An isoleucine lies beside a proline on a surface helix of a GNAT family acetyltransferase from Gammaproteobacteria, offering a small hydrophobic patch to an approaching protein. This enzyme is the target, and the binder is a nanobody. All structures and binding effects described here are computed, and none is measured.

Target sequence: MIHTPRLLLRQFERPDQPIMTALLGDAEFMAYSPSGAMTTAQAELRFEQLLNAYTLHGTGKLAVIEKSTGQLIGYCGLEAFEYQGEPCVELGYRLARSARGNGYATEASQVVLESAKKAGYSRILALTEHDNVRSKHILARLGFVARETGIFDGMQVQFFEKRW

Starting nanobody: QVQLQESGGGLVQAGGSLRLSCAASGSTVSGNIVTWYRQAPGKQREWVATMSPTGTLYYASSVEGRFTLSRDNAKNTVYLQMNSLKPEDTAVYYCNLFVNLVFYWGQGTQVTVSS

Backbone model:
Amino acid sequence: MIHTPRLLLRQFERPDQPIMTALLGDAEFMAYSPSGAMTTAQAELRFEQLLNAYTLHGTGKLAVIEKSTGQLIGYCGLEAFEYQGEPCVELGYRLARSARGNGYATEASQVVLESAKKAGYSRILALTEHDNVRSKHILARLGFVARETGIFDGMQVQFFEKRW
Amino acid sequence: QVQLQESGGGLVQAGGSLRLSCAASGSTVSGNIVTWYRQAPGKQREWVATMSPTGTLYYASSVEGRFTLSRDNAKNTVYLQMNSLKPEDTAVYYCNLFVNLVFYWGQGTQVTVSS
């Protein structure tokens, strides 16, 4: 598990399922995603992916816990991704609306990237929906450089890349 | 306005039992997520048990087999039956309701387990 001043990042566990599937079903939490809000069945399948990611890929998105309350407020981490025919990892984060505006996305992502560097990753990808100005600003602050635009799962996206 | 009232805490000898109640008003416990947390002096708040919207139950390993969640929909109340209590279970116990993506907290109830 990984600590920041205000956050705990850990692998997902089965008891996280009720809160995480509720968040995945929320349109605001899932804004700027290809699927938007997930149905219950879609959210349950996605939770299984989150839960099993470390076993299958050696990395995964982490549960983000607010230390002051102990609450699960979203996720941040690396997931397996294929880019231009090559295996790589993608940084992704989403937070509950009530937790936004506190700098938590940046705080969580910084520690994930530091951990990735220590683990020997030399390249991290990210994708944002084309009009997601806030996420583009966060990625630039984290040291990502814009790459091409494209279509991902029917959504126009901007690809970003961070190298060390 | 969603409000939660915990009750049922108290002093009990090791090996004893208590039943905590979390009564909700302003929203239902059925179809929402109810979670018990506890906080011992000088420690971080820790997760104890969760009831999902469909009634699936989850327990922390430290309490599994000793604590049981249940729900009374007519009273809009969730219960935590705590058996085989240990001094390590001494804490303030908090009920949390997650409704419409907002977390609501009660004020907590003290459980003290003497050796």

Numbering runs sequentially along each chain and follows no antibody scheme. The isoleucine, the target's Ile19, is met by the binder's Ile33, Phe98 and Phe103. The binder's Trp47, Ser52 and Tyr58 cover the nearby target stretch from Arg14 to Pro18, while its Leu101 reaches Ala22 and Asp26 and its Trp105 rests on Thr69 and Gln71. Every edit is made to the binder and compared with the reference, the best design so far, beginning with the starting nanobody.

## Design 1: Tyr58→Trp + Leu101→Asn

Here Tyr58→Trp + Leu101→Asn is examined. Predicted binding is diminished. In the reference, Tyr58 of CDR2 lies against the target's Arg14, Pro15 and Pro18, and Leu101 of CDR3 against Ala22 and Asp26. The variant has no dependable docked position. A bulkier ring or the loss of a hydrophobic side chain could each be responsible, and both edits are dropped.

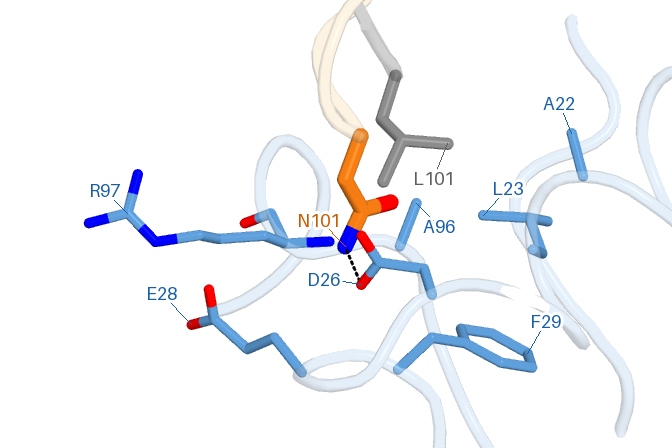
Leu101→Asn near the target's Ala22, Leu23 and Asp26, with the old side chain gray, the new one orange and target residues blue. Only one of the repeated predictions is pictured each time, with dashes for its possible hydrogen bonds; the discussion ignores those that don't recur across predictions.

## Design 2: Phe103→Tyr

Introducing Phe103→Tyr raises the predicted affinity. This CDR3 ring keeps its contacts with the target's Ile19 and Gln71, and the added hydroxyl forms a hydrogen bond to the backbone of Leu72. Gaining a polar anchor without giving up packing probably explains the benefit. Tyr103 enters the reference.

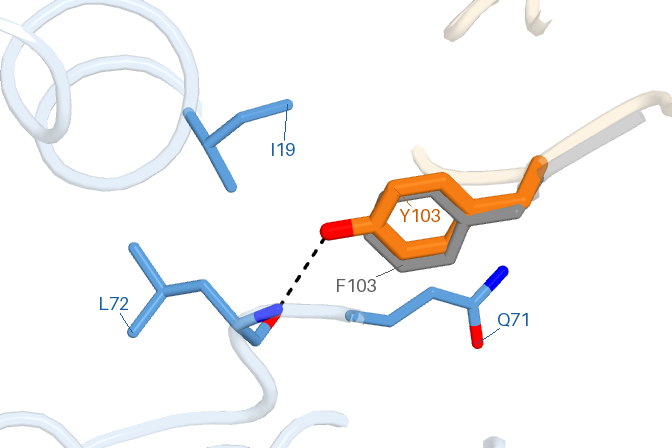
Phe103→Tyr with the target's Ile19, Gln71 and Leu72.

## Design 3: Leu101→Arg

Leu101→Arg badly hurts predicted binding. Arginine might seem a natural partner for the target's Asp26, but the leucine also covers Ala22, and without it the modelled complex becomes uncertain. A compact nonpolar group apparently suits this spot better than a long, charged one. Leu101 stays.

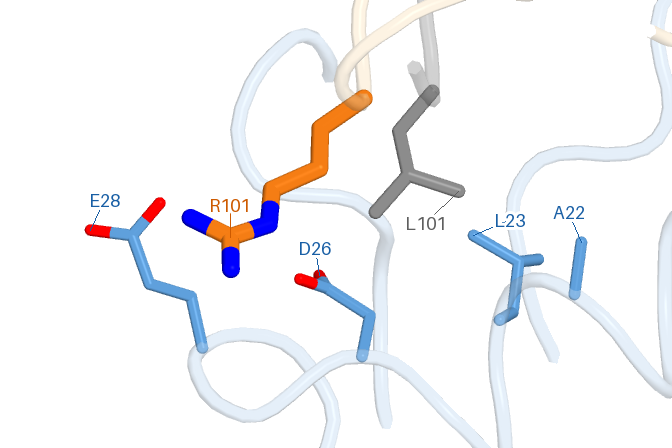
Leu101→Arg beside the target's Ala22, Leu23, Asp26 and Glu28.

## Design 4: Ile33→Lys

With Ile33→Lys in the binder, computed affinity falls steeply. Ile33, in CDR1, sits against the target's Pro18 and Ile19, whereas the lysine variant finds no reliable placement. Neither target side chain can compensate a charge, so lysine would likely pay to shed its water and gain little in return. The reference keeps Ile33.

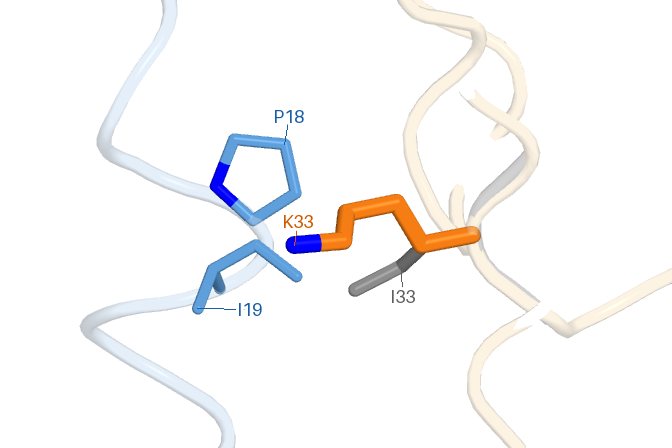
Ile33→Lys, overlaid on the earlier design's pose, with the target's Pro18 and Ile19.

## Design 5: Pro53→Met + Tyr58→Trp

Predicted binding after Pro53→Met + Tyr58→Trp is greatly reduced. The binder's Pro53 only grazes the target's Pro18, while Tyr58 spans Arg14, Pro15 and Pro18. With both CDR2 residues replaced, no convincing complex emerges. Tryptophan at 58 has now appeared in two poorer designs, but always with another edit, so its own effect is unresolved. Neither edit is kept.

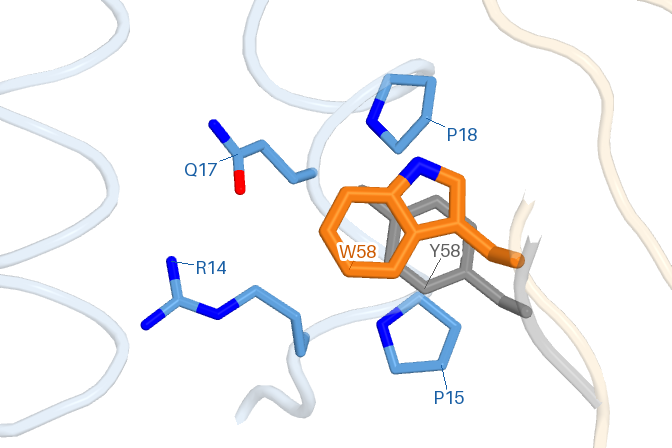
Tyr58→Trp against the target's Arg14, Pro15, Gln17 and Pro18.

## Design 6: Ile33→Leu + Thr50→Glu

The pair Ile33→Leu + Thr50→Glu is predicted to be strongly unfavorable. Leu33 still meets the target's Pro18 and Ile19, and Glu50 lies on Pro15, where threonine merely brushed Pro18. The binder's Pro53 gains contact with Pro18 and its Phe98 with Ala22, but Ser52 and Tyr58 lose their hold on Pro18. This rearrangement, or a carboxylate against a nonpolar ring, may be the cost. The reference is unchanged.

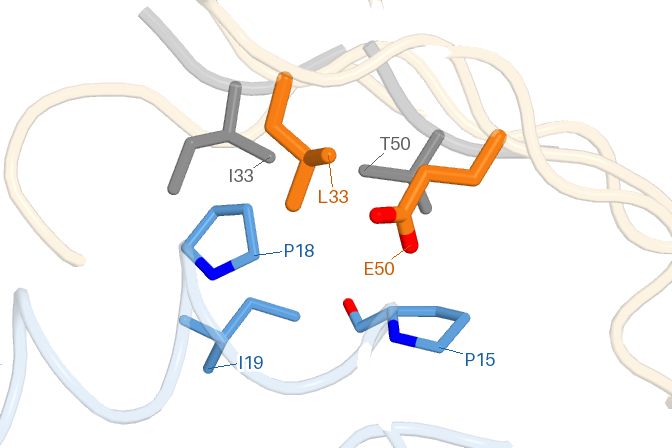
Ile33→Leu + Thr50→Glu with the target's Pro15, Pro18 and Ile19.

## Design 7: Tyr103→Gln

Here the edit is Tyr103→Gln, and modelled binding is sharply diminished. Tyrosine touches the target's Ile19 and Gln71 and bonds to the Leu72 backbone; with glutamine, the binder has no well-defined position. Glutamine can form hydrogen bonds too, but its flexible, polar side chain may be a poor substitute for a rigid ring. Tyr103 remains.

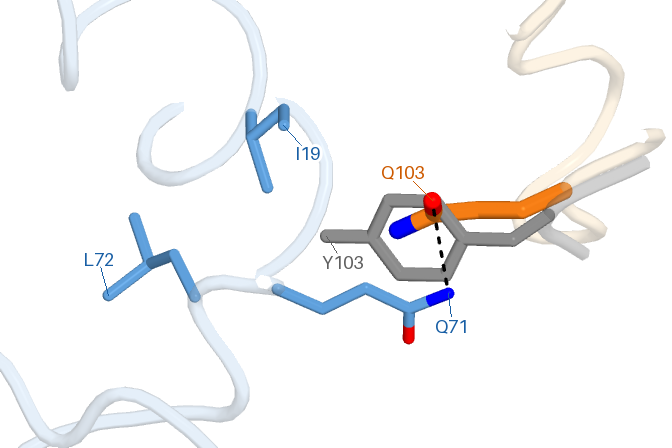
Tyr103→Gln near the target's Ile19, Gln71 and Leu72.

## Design 8: Leu101→Ile

Introducing Leu101→Ile raises the computed affinity. Isoleucine preserves the contacts with the target's Ala22 and Asp26 and also reaches Leu23. The two isomers are equal in size, so the gain plausibly comes from shape, with the branch nearer the backbone fitting the helix surface more closely. Ile101 joins Tyr103 in the reference.

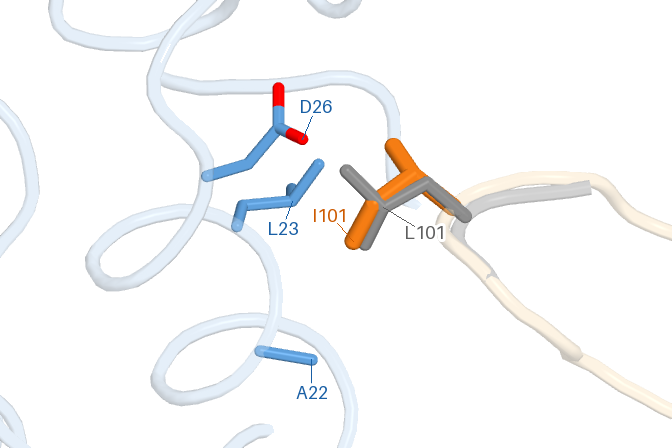
Leu101→Ile with the target's Ala22, Leu23 and Asp26.

## Design 9: Ile33→Ser

Ile33→Ser severely hurts predicted binding. The isoleucine's packing against the target's Pro18 and Ile19 gives way to an uncertain docking. Serine is small and polar, and probably leaves this hydrophobic patch uncovered, suggesting that lysine's charge is not the only way to disturb it. The edit is discarded.

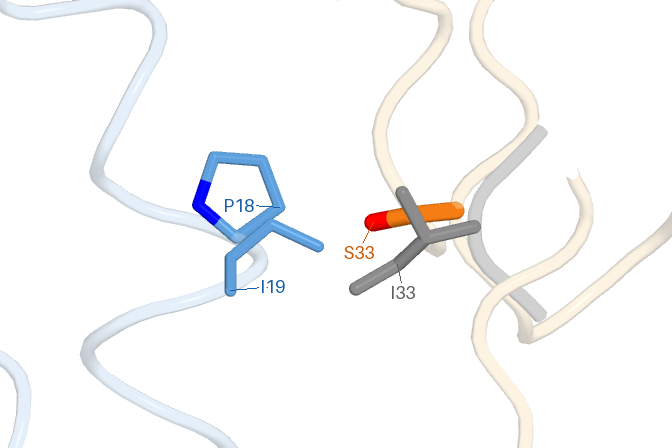
Ile33→Ser beside the target's Pro18 and Ile19.

## Design 10: Ile33→Leu

When Ile33→Leu goes into the binder alone, expected affinity falls a long way. Leucine touched the target's Pro18 and Ile19 in design 6, but here no trustworthy arrangement is found. Since it matches isoleucine in size and hydrophobic character, the position seems to demand a particular shape as well, perhaps isoleucine's β-branch. Ile33 is retained.

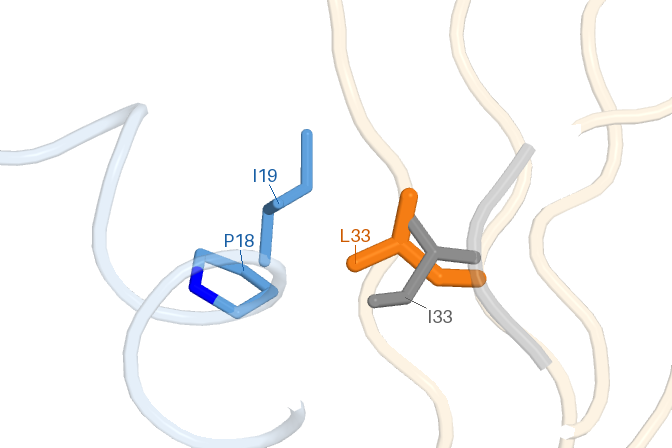
Ile33→Leu beside the target's Pro18 and Ile19.

## Design 11: Asn32→Lys + Pro53→Asp

Computed binding after Asn32→Lys + Pro53→Asp is reduced. Neither asparagine nor lysine at CDR1 position 32 engages the target steadily, and Asp53 gives up the proline's faint touch on the target's Pro18. Such small contact changes do not readily explain the result, although altered charge or loop shape could contribute. Both edits are set aside.

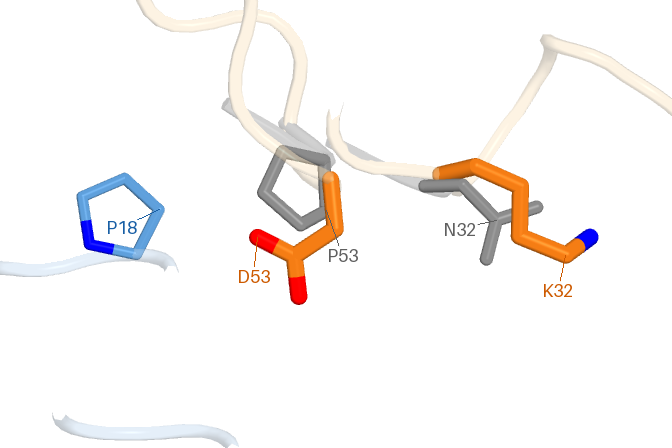
Asn32→Lys + Pro53→Asp with the target's Pro18.

## Design 12: Pro53→Phe + Tyr103→Phe

Pro53→Phe + Tyr103→Phe is computed to be highly unfavorable. The reference has Pro53 at the edge of the target's Pro18 and Tyr103 bonded to the Leu72 backbone; the variant cannot be placed with confidence. Phe103 lacks the bonding hydroxyl, but the starting nanobody docks with that same residue. Suspicion therefore falls partly on the bulky ring at 53, though it is not tested alone. The reference stands.

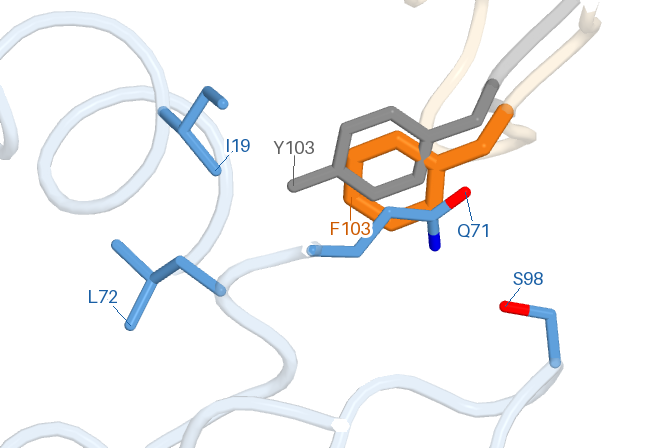
Tyr103→Phe with the target's Ile19, Gln71, Leu72 and Ser98.

## Design 13: Pro53→Leu + Asn96→Tyr

Here Pro53→Leu + Asn96→Tyr is examined. Predicted binding is much diminished. Leu53 loses the light contact with the target's Pro18. At the base of CDR3, where Asn96 had no steady partner, Tyr96 lies on the target's Gln71 and hydrogen-bonds to the Thr69 backbone, while the binder's Tyr37 gains a bond to the Gly70 backbone. However, Ile101 leaves the target's Ala22 and Trp105 leaves Gln71. The new bonds may come at the expense of more valuable packing, and neither edit is adopted.

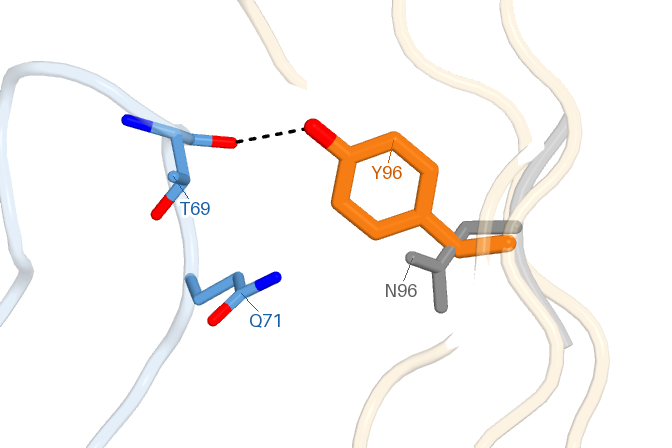
Asn96→Tyr with the target's Thr69 and Gln71.

## Design 14: Phe98→Tyr + Tyr103→Pro

Introducing Phe98→Tyr + Tyr103→Pro raises the predicted affinity. Tyr98 rests on the target's Ile19, as phenylalanine did. Pro103 gives up the Ile19 contact and the Leu72 bond, and only skims the target's Gln71 and Ser98, while the binder's Asn96 gains a hydrogen bond to Gln71. Proline may stiffen CDR3 in a useful shape, but the two edits cannot be credited separately. Both pass into the reference, showing that the Leu72 bond is dispensable in this setting.

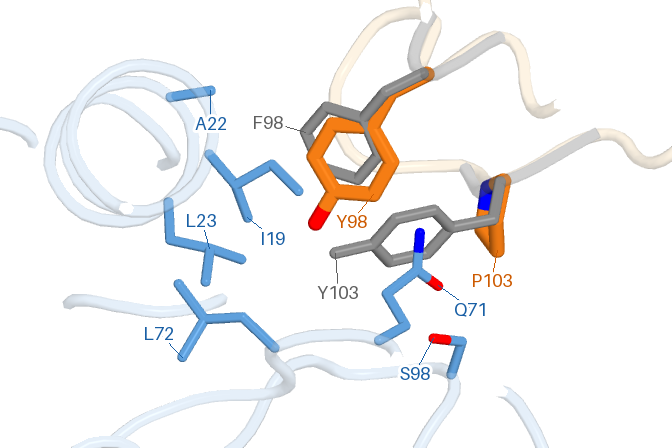
Phe98→Tyr + Tyr103→Pro with the target's Ile19, Ala22, Leu23, Gln71, Leu72 and Ser98.

## Design 15: Tyr98→Thr

Tyr98→Thr hurts modelled binding greatly. Threonine still touches the target's Ile19, but the bond between the binder's Asn96 and the target's Gln71 disappears. An aromatic ring at 98 probably covers more of the isoleucine and helps hold the surrounding loop in place. Tyr98 stays.

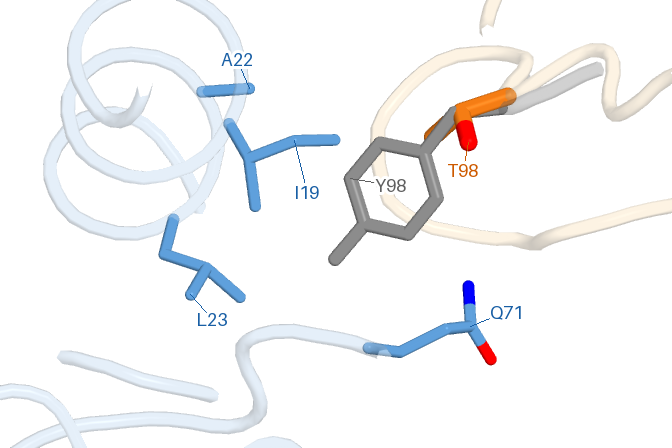
Tyr98→Thr with the target's Ile19, Ala22, Leu23 and Gln71.

## What the target favors

The best overall is design 14, which differs from the start by Phe98→Tyr + Leu101→Ile + Phe103→Pro. It is predicted to bind far better than the starting nanobody, through a confidently modelled interface.

Final sequence: QVQLQESGGGLVQAGGSLRLSCAASGSTVSGNIVTWYRQAPGKQREWVATMSPTGTLYYASSVEGRFTLSRDNAKNTVYLQMNSLKPEDTAVYYCNLYVNIVPYWGQGTQVTVSS

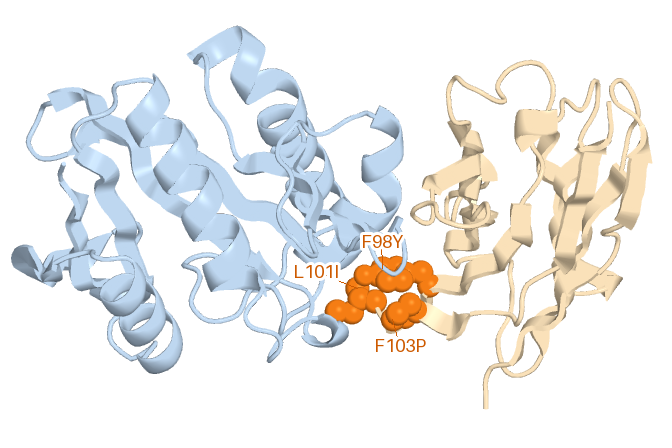
The whole final complex, with the target pale blue, the binder pale orange and the side chains that differ from the start as orange spheres.

The predictions favor closely fitted nonpolar contact along the target's helical surface: isoleucine at binder position 33 on Pro18 and Ile19, an aromatic ring at 98 on Ile19, and isoleucine at 101 on Ala22, Leu23 and Asp26. The binder's Trp47, Ser52 and Tyr58 cover the target stretch from Arg14 to Pro18. Its framework residues Tyr37, Gln44, Arg45 and Trp105 meet the target's loop and strand from Lys67 to Gln71, supported by a hydrogen bond from Asn96. At binder position 103, the predictions favor tyrosine over phenylalanine, or proline when paired with Tyr98.

They disfavor lysine, serine and even leucine at 33, arginine at 101, glutamine at 103 and threonine at 98. Every design replacing Pro53 or Tyr58 also fares worse, though always alongside another edit. On this surface, a new hydrogen bond is no guarantee of better predicted binding, and matching side-chain shape appears to matter as much as matching chemistry.